# Reading a minibinder interface on a Fis family transcriptional regulator

The target is a Fis family transcriptional regulator from Lachnospiraceae.

Target sequence: MKGKHHIIVETKKIKYEFDVKRNITVIRGDSATGKTTLIELLSQYARFSERTGIRVDSDVPCLVYADGLVSWQESLSATKDSIVFIDEDFDFIKTKEFASVIKGSSNYYVLITRDYLKNLPYSINEVYGIRNSGRFNYPQQIYNEFYPLYAKRYY

Starting binder sequence: SEEFYDFADENREEFIKFLKERYGEKLSKQGKEDMEYALNQPKDNENKEYFKESVEFLMDIIKKEVLLR

This is the structural model for those sequences.
Amino acid sequence: MKGKHHIIVETKKIKYEFDVKRNITVIRGDSATGKTTLIELLSQYARFSERTGIRVDSDVPCLVYADGLVSWQESLSATKDSIVFIDEDFDFIKTKEFASVIKGSSNYYVLITRDYLKNLPYSINEVYGIRNSGRFNYPQQIYNEFYPLYAKRYY
Amino acid sequence: SEEFYDFADENREEFIKFLKERYGEKLSKQGKEDMEYALNQPKDNENKEYFKESVEFLMDIIKKEVLLR
């Protein structure tokens, strides 16, 4: 998979709007509600899509990794041309084995973790936090976006 | 210059050690943490540009916290 993909994840109360443009994107930083809520919305959409009141607007599938009957290696190998969200509960993202899987993968990965990813070739420019954009659909909706944590913002 | 970044990439361990010895004690707590995060890249990374980006970010930290104080 290549190119930039524009993603909207939206309910009546909250909207996330962001781009995914590299095979590795890291969400880091201490936004109290933003990261956990995004993952929960995507997970609920994957399980109950037509009944959730959650809109996911993407030109490619957006998937949340969850443990199942097969190994993470088998699960990820079976997935193609998708944006795969993996939260910090899954320590395999820190392994050399995961780094090897990414090399052969057609997927983009969005990794939600504060830990060092010493085995992954990520760009410091693709490490983000989540913030309120200041745009209002008020009185009813919070609007969140990704912002670069390190690139060009430091000083 | 590109020669500087090529040298840094070809000699990562020595370069990182030099920066830590020369500037490490002078950085803020946040600056030290940002340095460790930015330099924590795989040694045989096929995406060499990512290490250059991390070095550029780190040199900006050093410039602001140490050289321009």

Every structure and outcome here is a computer prediction, with nothing measured.

## Helix 3 and the target's Tyr116

Round 1 changes binder Tyr37 to Leu and Asp60 to Tyr. Tyr37, on helix 3, meets target Arg28, Tyr116, Tyr122, Ile124, Val127 and Tyr150; Asp60, on helix 4, has no consistent partner. Does the variant gain or lose affinity against the starting baseline?

Result: Neither, by prediction, so the baseline stays. Leu37 keeps only target Tyr116 and Tyr150, while Tyr60 reaches target Lys152 and Arg153, hydrogen bonding to the latter's backbone. A loss and a gain may cancel.

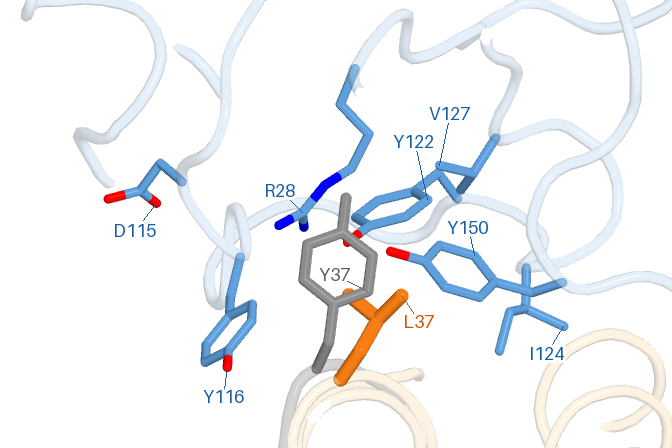
Tyr37 to Leu, with the old side chain gray, the new one orange and target residues, including Tyr116 and Tyr150, blue. The close-ups each come from a single predicted structure, whose polar contacts are dashed; only those that persist from model to model count as bonds in the text.

Round 2 changes binder Asp44 to Tyr, at a helix 3 position without lasting target contact. On a budget reserved for better binders, does it qualify?

Result: It qualifies; predicted binding rises, and Tyr44 joins the baseline. The ring only grazes target Lys118, but binder Asn45 gains a hydrogen bond to the backbone of target Tyr122, and binder Tyr37 rearranges its bonding to that residue. The benefit may be partly indirect.

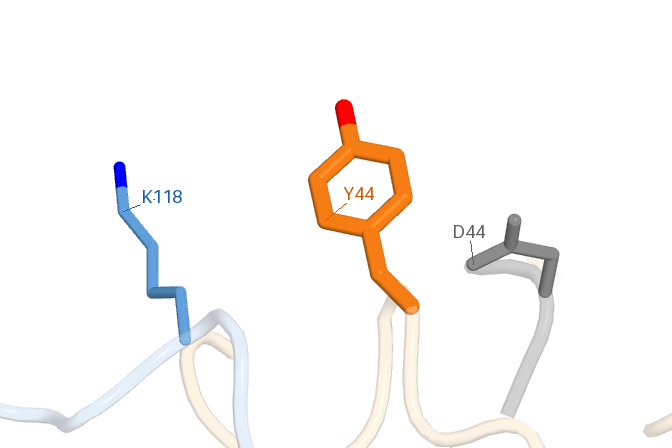
Asp44 to Tyr near target Lys118, with the old binder overlaid on the new pose.

Round 3 changes binder Asn40 to Met and Leu68 to Glu. Asn40 rests against target Tyr116, while Leu68 has no regular partner. Is affinity likely to rise or fall?

Result: Likely neither; predicted affinity holds, and neither substitution is kept. Met40 still meets target Tyr116 and Glu68 engages nothing, consistent with an undisturbed interface.

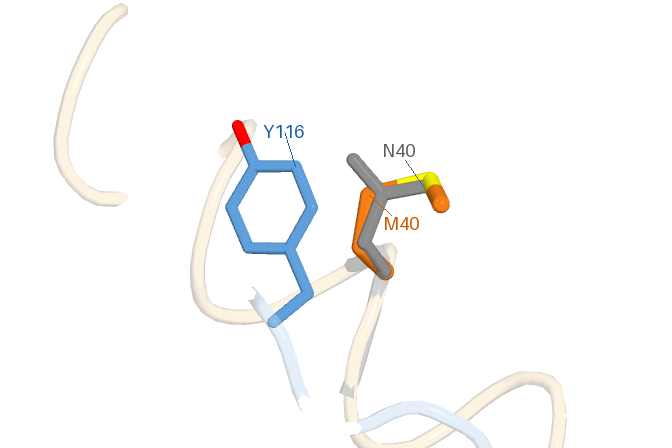
Asn40 to Met beside target Tyr116.

## Polar and aromatic contacts on helices 3 and 4

Round 4 changes binder Ala38 to Ile and Glu53 to Phe. Ala38 brushes target Ile124; Glu53, on helix 4, forms a salt bridge with target Arg22 and a hydrogen bond with Ser123. Is the pair likely to harm binding?

Result: Yes, severe harm is predicted, with no reliable bound arrangement. Phenylalanine cannot replace those polar bonds, and isoleucine may crowd its neighbors, but their effects cannot be separated here.

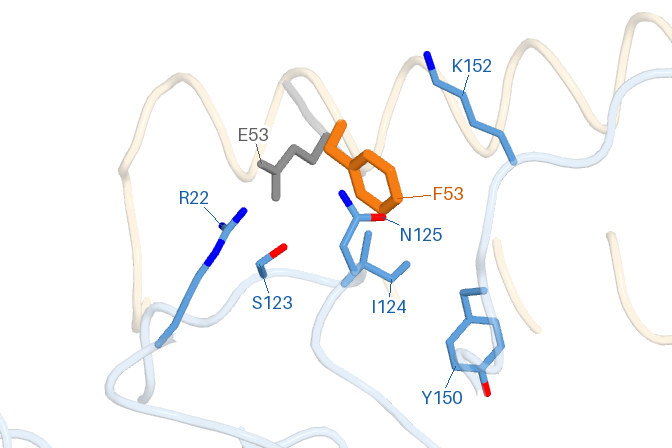
Glu53 to Phe, overlaid on the baseline pose near target Arg22 and Ser123.

Round 5 changes binder Tyr37 to Phe and Phe57 to Asp. Tyr37 hydrogen bonds to target Tyr122 amid its other contacts, and Phe57, on helix 4, lies against target Ile124 and Tyr150. Does the variant gain or lose affinity?

Result: It loses heavily in the prediction, and its placement becomes uncertain. Removing a bonding hydroxyl and putting charge against a hydrophobic patch could both contribute.

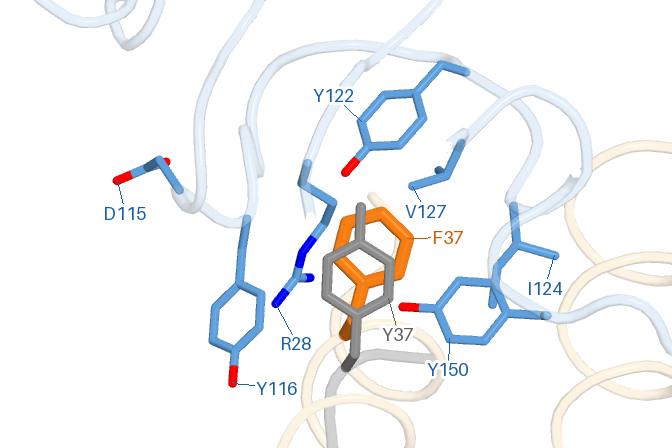
Tyr37 to Phe among target Arg28, Tyr116, Tyr122 and Tyr150.

Round 6 changes binder Asn40 to Leu, at the contact with target Tyr116. What is the net effect on binding?

Result: A net predicted loss. Leu40 retains that contact, and binder Gln41 gains a hydrogen bond to the backbone of target Leu120. These contacts do not explain the decline.

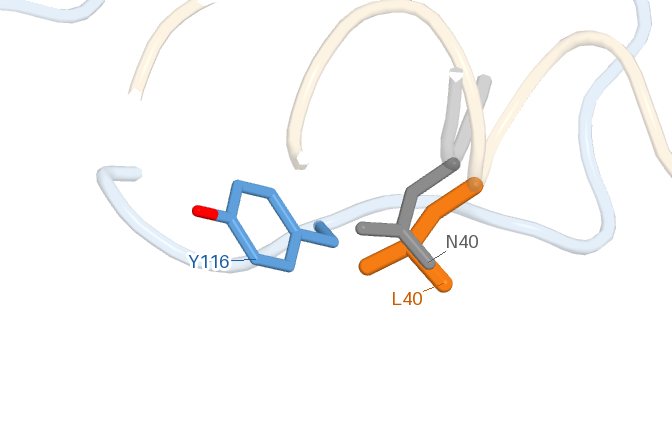
Asn40 to Leu beside target Tyr116.

Round 7 changes binder Glu53 to Leu and Phe57 to Leu. The glutamate bonds to target Arg22 and Ser123, and the ring covers target Ile124 and Tyr150. Is affinity lost or gained?

Result: Much of the predicted affinity is lost, and no dependable complex emerges. Leucine offers neither glutamate's charge nor phenylalanine's broad face, so either substitution could be responsible.

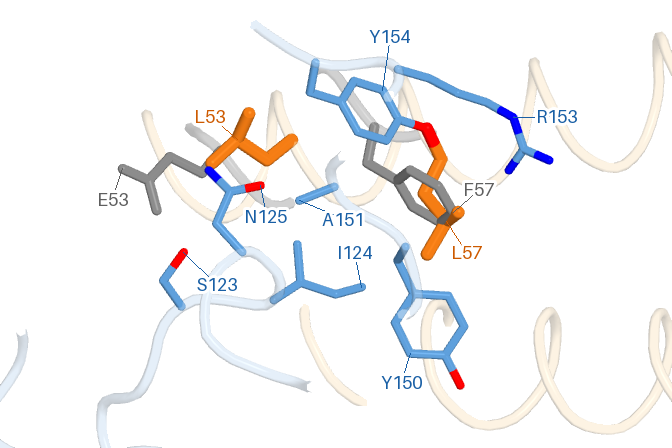
Phe57 to Leu and Glu53 to Leu near target Ser123, Ile124 and Tyr150.

## The binder's loop and helix 4

Round 8 changes binder Asn45 to Met. This loop residue touches target Pro121 and hydrogen bonds to the backbone of target Tyr122. Does it qualify as an improvement?

Result: It doesn't; modelled binding goes down. Met45 finds no lasting partner, and the salt bridge from binder Glu46 to target Lys103 disappears. The short amide probably helps hold the loop against the target.

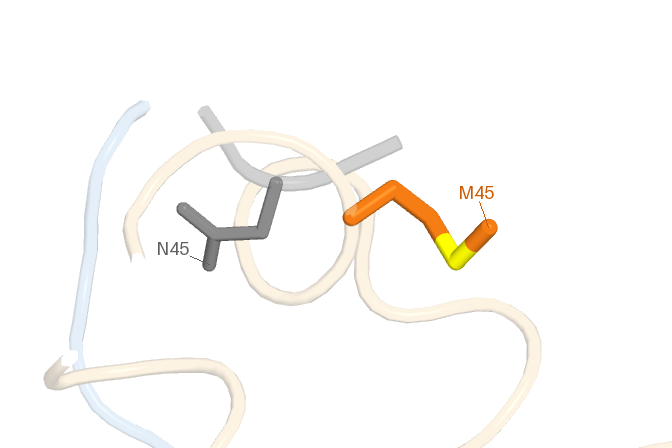
Asn45 to Met, with the old binder overlaid on the new pose.

Round 9 changes binder Glu53 to Tyr and Lys64 to Ile. Glu53 pairs with target Arg22 and Ser123, while Lys64, further along helix 4, skims target Arg153 and Tyr155. Is a gain or a loss more likely?

Result: A large loss is predicted, without a trustworthy binding position. Every variant that removes Glu53 fares this way, which implicates its polar bonds, although each carries a second substitution.

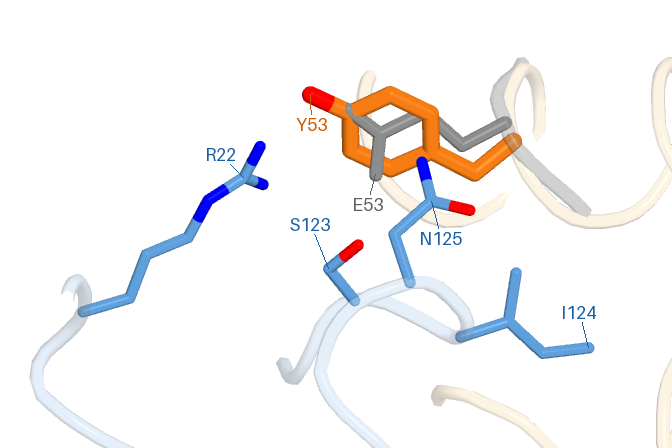
Glu53 to Tyr, overlaid on the baseline pose near target Arg22 and Ser123.

Round 10 changes binder Asp60 to Glu. In the current baseline, Asp60 leans on target Lys152. Is this likely to be harmful?

Result: No, it is predicted to be neutral, and Asp60 stays. Glu60 keeps the same charge and partner, so the extra length apparently adds little.

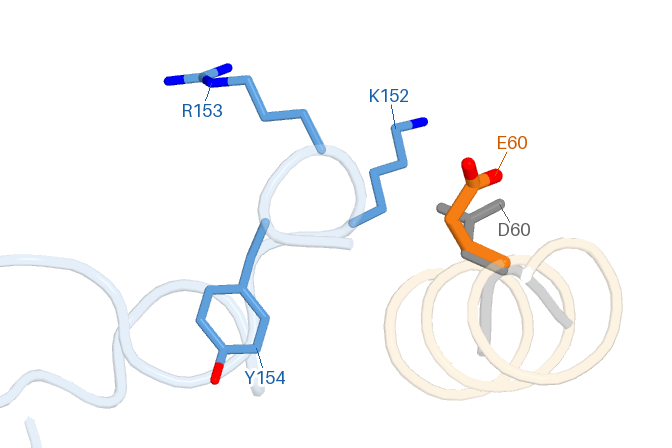
Asp60 to Glu near target Lys152, Arg153 and Tyr154.

## Around the target's Tyr122 and Tyr150

Round 11 changes binder Gln41 to Glu on helix 3. Gln41 sits against target Tyr122 and hydrogen bonds to its backbone. Does the variant gain or lose affinity?

Result: It loses predicted affinity, although Glu41 touches target Tyr116 and hydrogen bonds to target Tyr122 and the Leu117 backbone. The original backbone bond is gone, perhaps because glutamate lacks the amide's hydrogen donor. Burying a charge may also cost more than the new contacts repay.

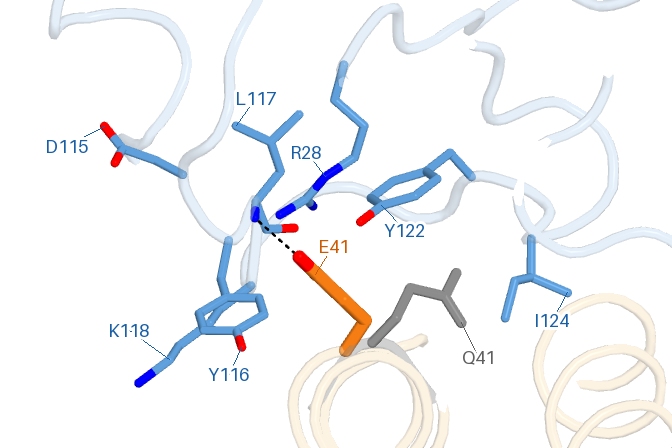
Gln41 to Glu among target Tyr116, Leu117 and Tyr122.

Round 12 changes binder Phe57 to Asp alone, replacing the ring against target Ile124 and Tyr150. What is the net effect?

Result: A large net loss in computed binding, with no convincing docked structure. A small, charged side chain probably suits this hydrophobic patch poorly. This substitution could account for round 5 by itself, leaving the effect of Tyr37 to Phe unresolved.

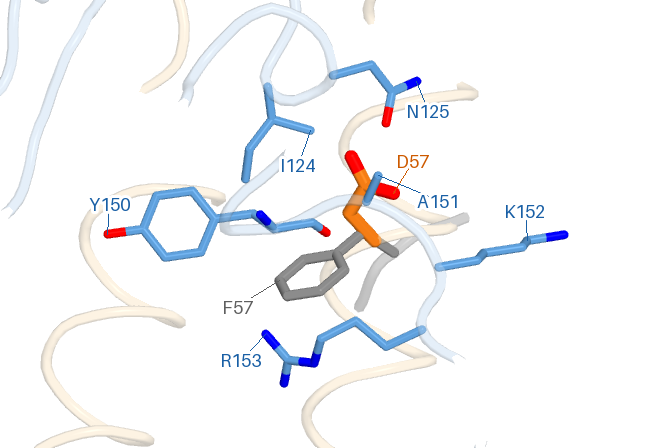
Phe57 to Asp near target Ile124 and Tyr150.

Round 13 changes binder Ile61 to Leu, a helix 4 position with no persistent target contact in the baseline. Is affinity lost or gained?

Result: Predicted affinity is gained, and Leu61 enters the baseline. It has no persistent partner either, so the contacts leave the gain unexplained. Leucine's greater preference for helices is one possibility.

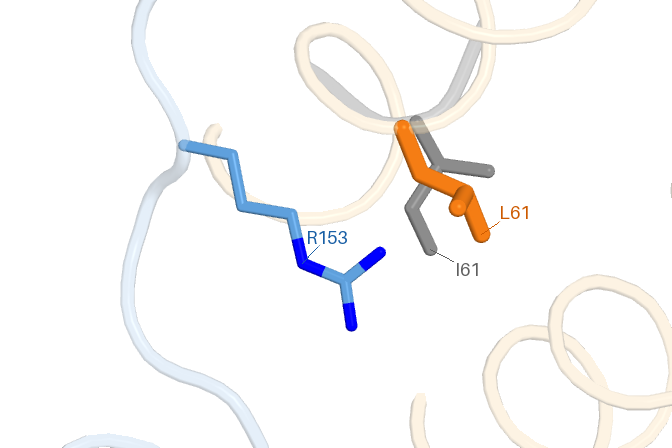
Ile61 to Leu near target Arg153.

Round 14 changes binder Asn45 to Trp, replacing the loop amide that bonds to the backbone of target Tyr122. If only stronger binders make the cut, does this one?

Result: It doesn't; predicted binding falls. Trp45 just brushes target Lys118, which gains contacts with binder Asn40 and Pro42 but loses binder Tyr44. As with methionine, the missing backbone bond is a plausible cause.

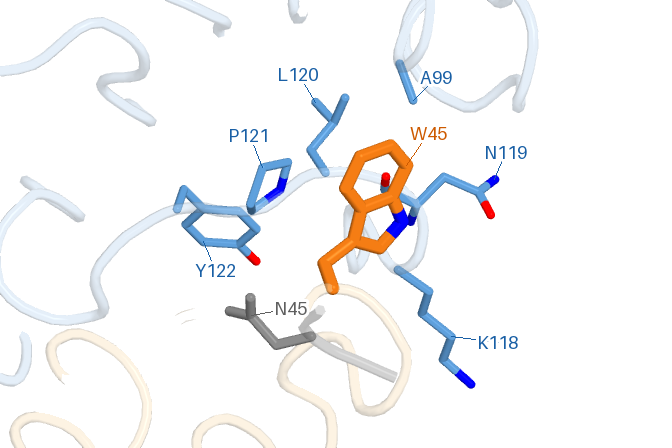
Asn45 to Trp near target Lys118, Pro121 and Tyr122.

Round 15 changes binder Tyr37 to Thr. The tyrosine spans target Arg28, Tyr116, Val127 and Tyr150 and hydrogen bonds to Tyr122. Is affinity likely to rise or fall?

Result: It is predicted to fall sharply. Thr37 retains only target Tyr116 and Tyr150, probably being too short to fill the site. Leucine keeps those same partners in round 1 without a net loss, perhaps helped by its larger hydrophobic surface or by binder Tyr60.

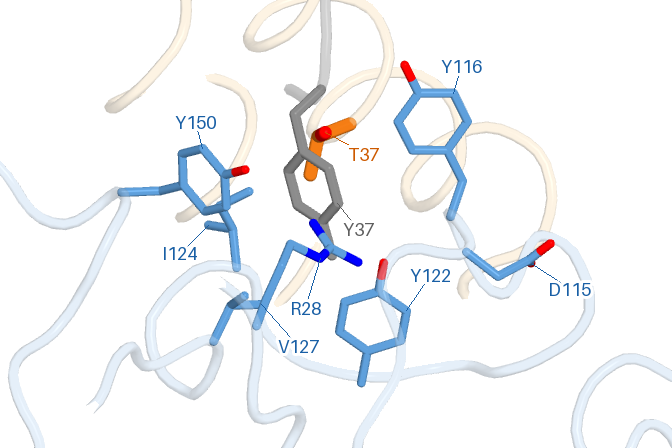
Tyr37 to Thr among target Arg28, Tyr116, Tyr122 and Tyr150.

## Along the target loop from Tyr116 to Ile124

Round 16 changes binder Asn40 to Leu and Pro42 to Leu, both on helix 3. Asn40 touches target Tyr116, while Pro42 now lacks a regular partner. Is the pair likely to harm binding?

Result: No, a large benefit is predicted, and both join the baseline. Leu40 still meets target Tyr116 and Leu42 has no stable contact, but binder Gln41 and Tyr44 now reach target Tyr116 too. Gln41 also shifts its packing from target Tyr122 to Ile124.

Proline disrupts helical hydrogen bonding, so replacing it may let helix 3 settle better. Leu40 alone fares worse in round 6, which points toward Leu42 or the combination, but Leu42 is not tested alone and the baseline has since gained Leu61.

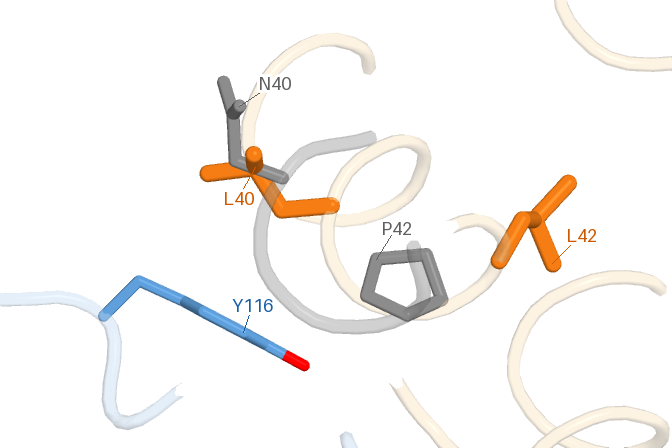
Asn40 to Leu and Pro42 to Leu, with target Tyr116.

Round 17 changes binder Tyr50 to Glu. This helix 4 ring lies across target Arg22, Pro121, Tyr122 and Ser123. Does the variant gain or lose affinity?

Result: It loses a great deal of predicted affinity and cannot be placed with confidence. Glutamate probably cannot replace the ring's broad coverage, even with an arginine nearby.

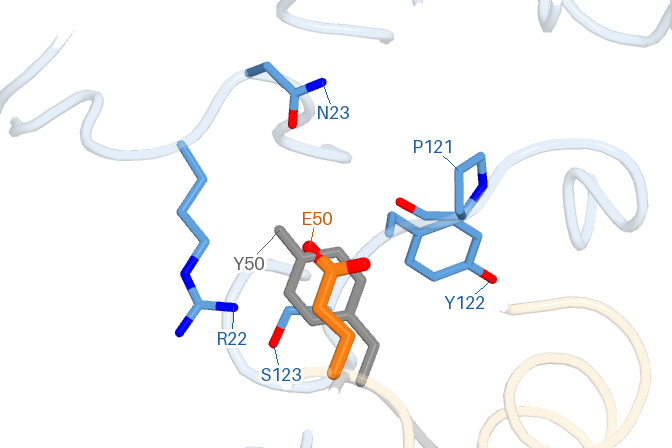
Tyr50 to Glu near target Arg22, Pro121, Tyr122 and Ser123.

Round 18 changes binder Tyr37 to Ile and Asn45 to His. Both original residues hydrogen bond to target Tyr122, and the tyrosine also contacts target Arg28, Tyr116, Val127 and Tyr150. What is the net effect?

Result: A large net loss is predicted, with the binding geometry unresolved. Both positions are sensitive to single substitutions, so either change may contribute.

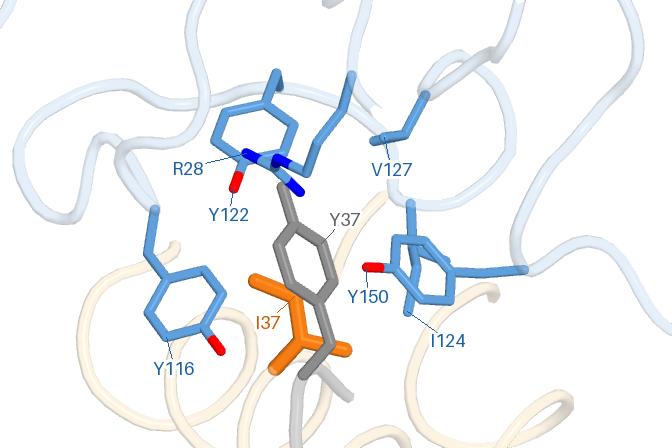
Tyr37 to Ile among target Arg28, Tyr116, Tyr122 and Tyr150.

## The whole interface

The best design overall comes from round 16 and carries Asn40 to Leu, Pro42 to Leu, Asp44 to Tyr and Ile61 to Leu. Its interface is confidently modelled, and its predicted binding is far better than the start's.

Final binder sequence: SEEFYDFADENREEFIKFLKERYGEKLSKQGKEDMEYALLQLKYNENKEYFKESVEFLMDLIKKEVLLR

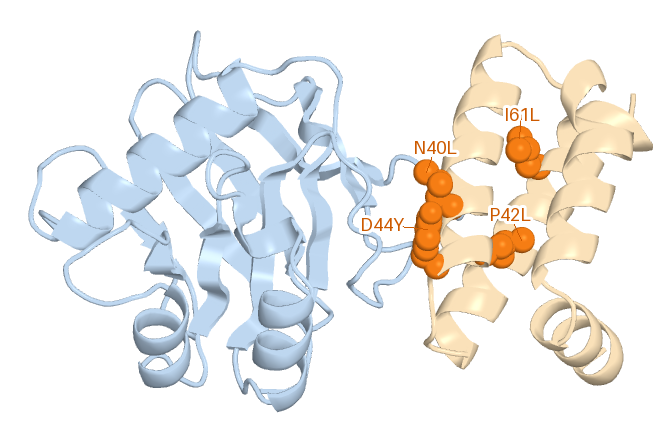
The final complex, with the target pale blue, the binder pale orange and side chains that differ from the start as orange spheres.

The predictions favor a binder with broad aromatic side chains: Tyr37 between target Tyr116 and Tyr150, Tyr50 over target Pro121 to Ser123, and Phe57 against target Ile124 and Tyr150. Around them, they favor the binder amides Gln41 and Asn45 for bonding to the target's Tyr122 backbone and, on evidence from paired substitutions, an acidic Glu53 facing target Arg22 and Ser123.

They also favor binder Tyr44 beside target Tyr116 and Lys118, leucines at binder positions 40 and 42 together, and Leu61, even though positions 42 and 61 hold no lasting target contact. They argue against swapping the key rings for small or charged residues, charging position 41, putting large hydrophobic groups at 45 or 53, and introducing Leu40 while Pro42 remains.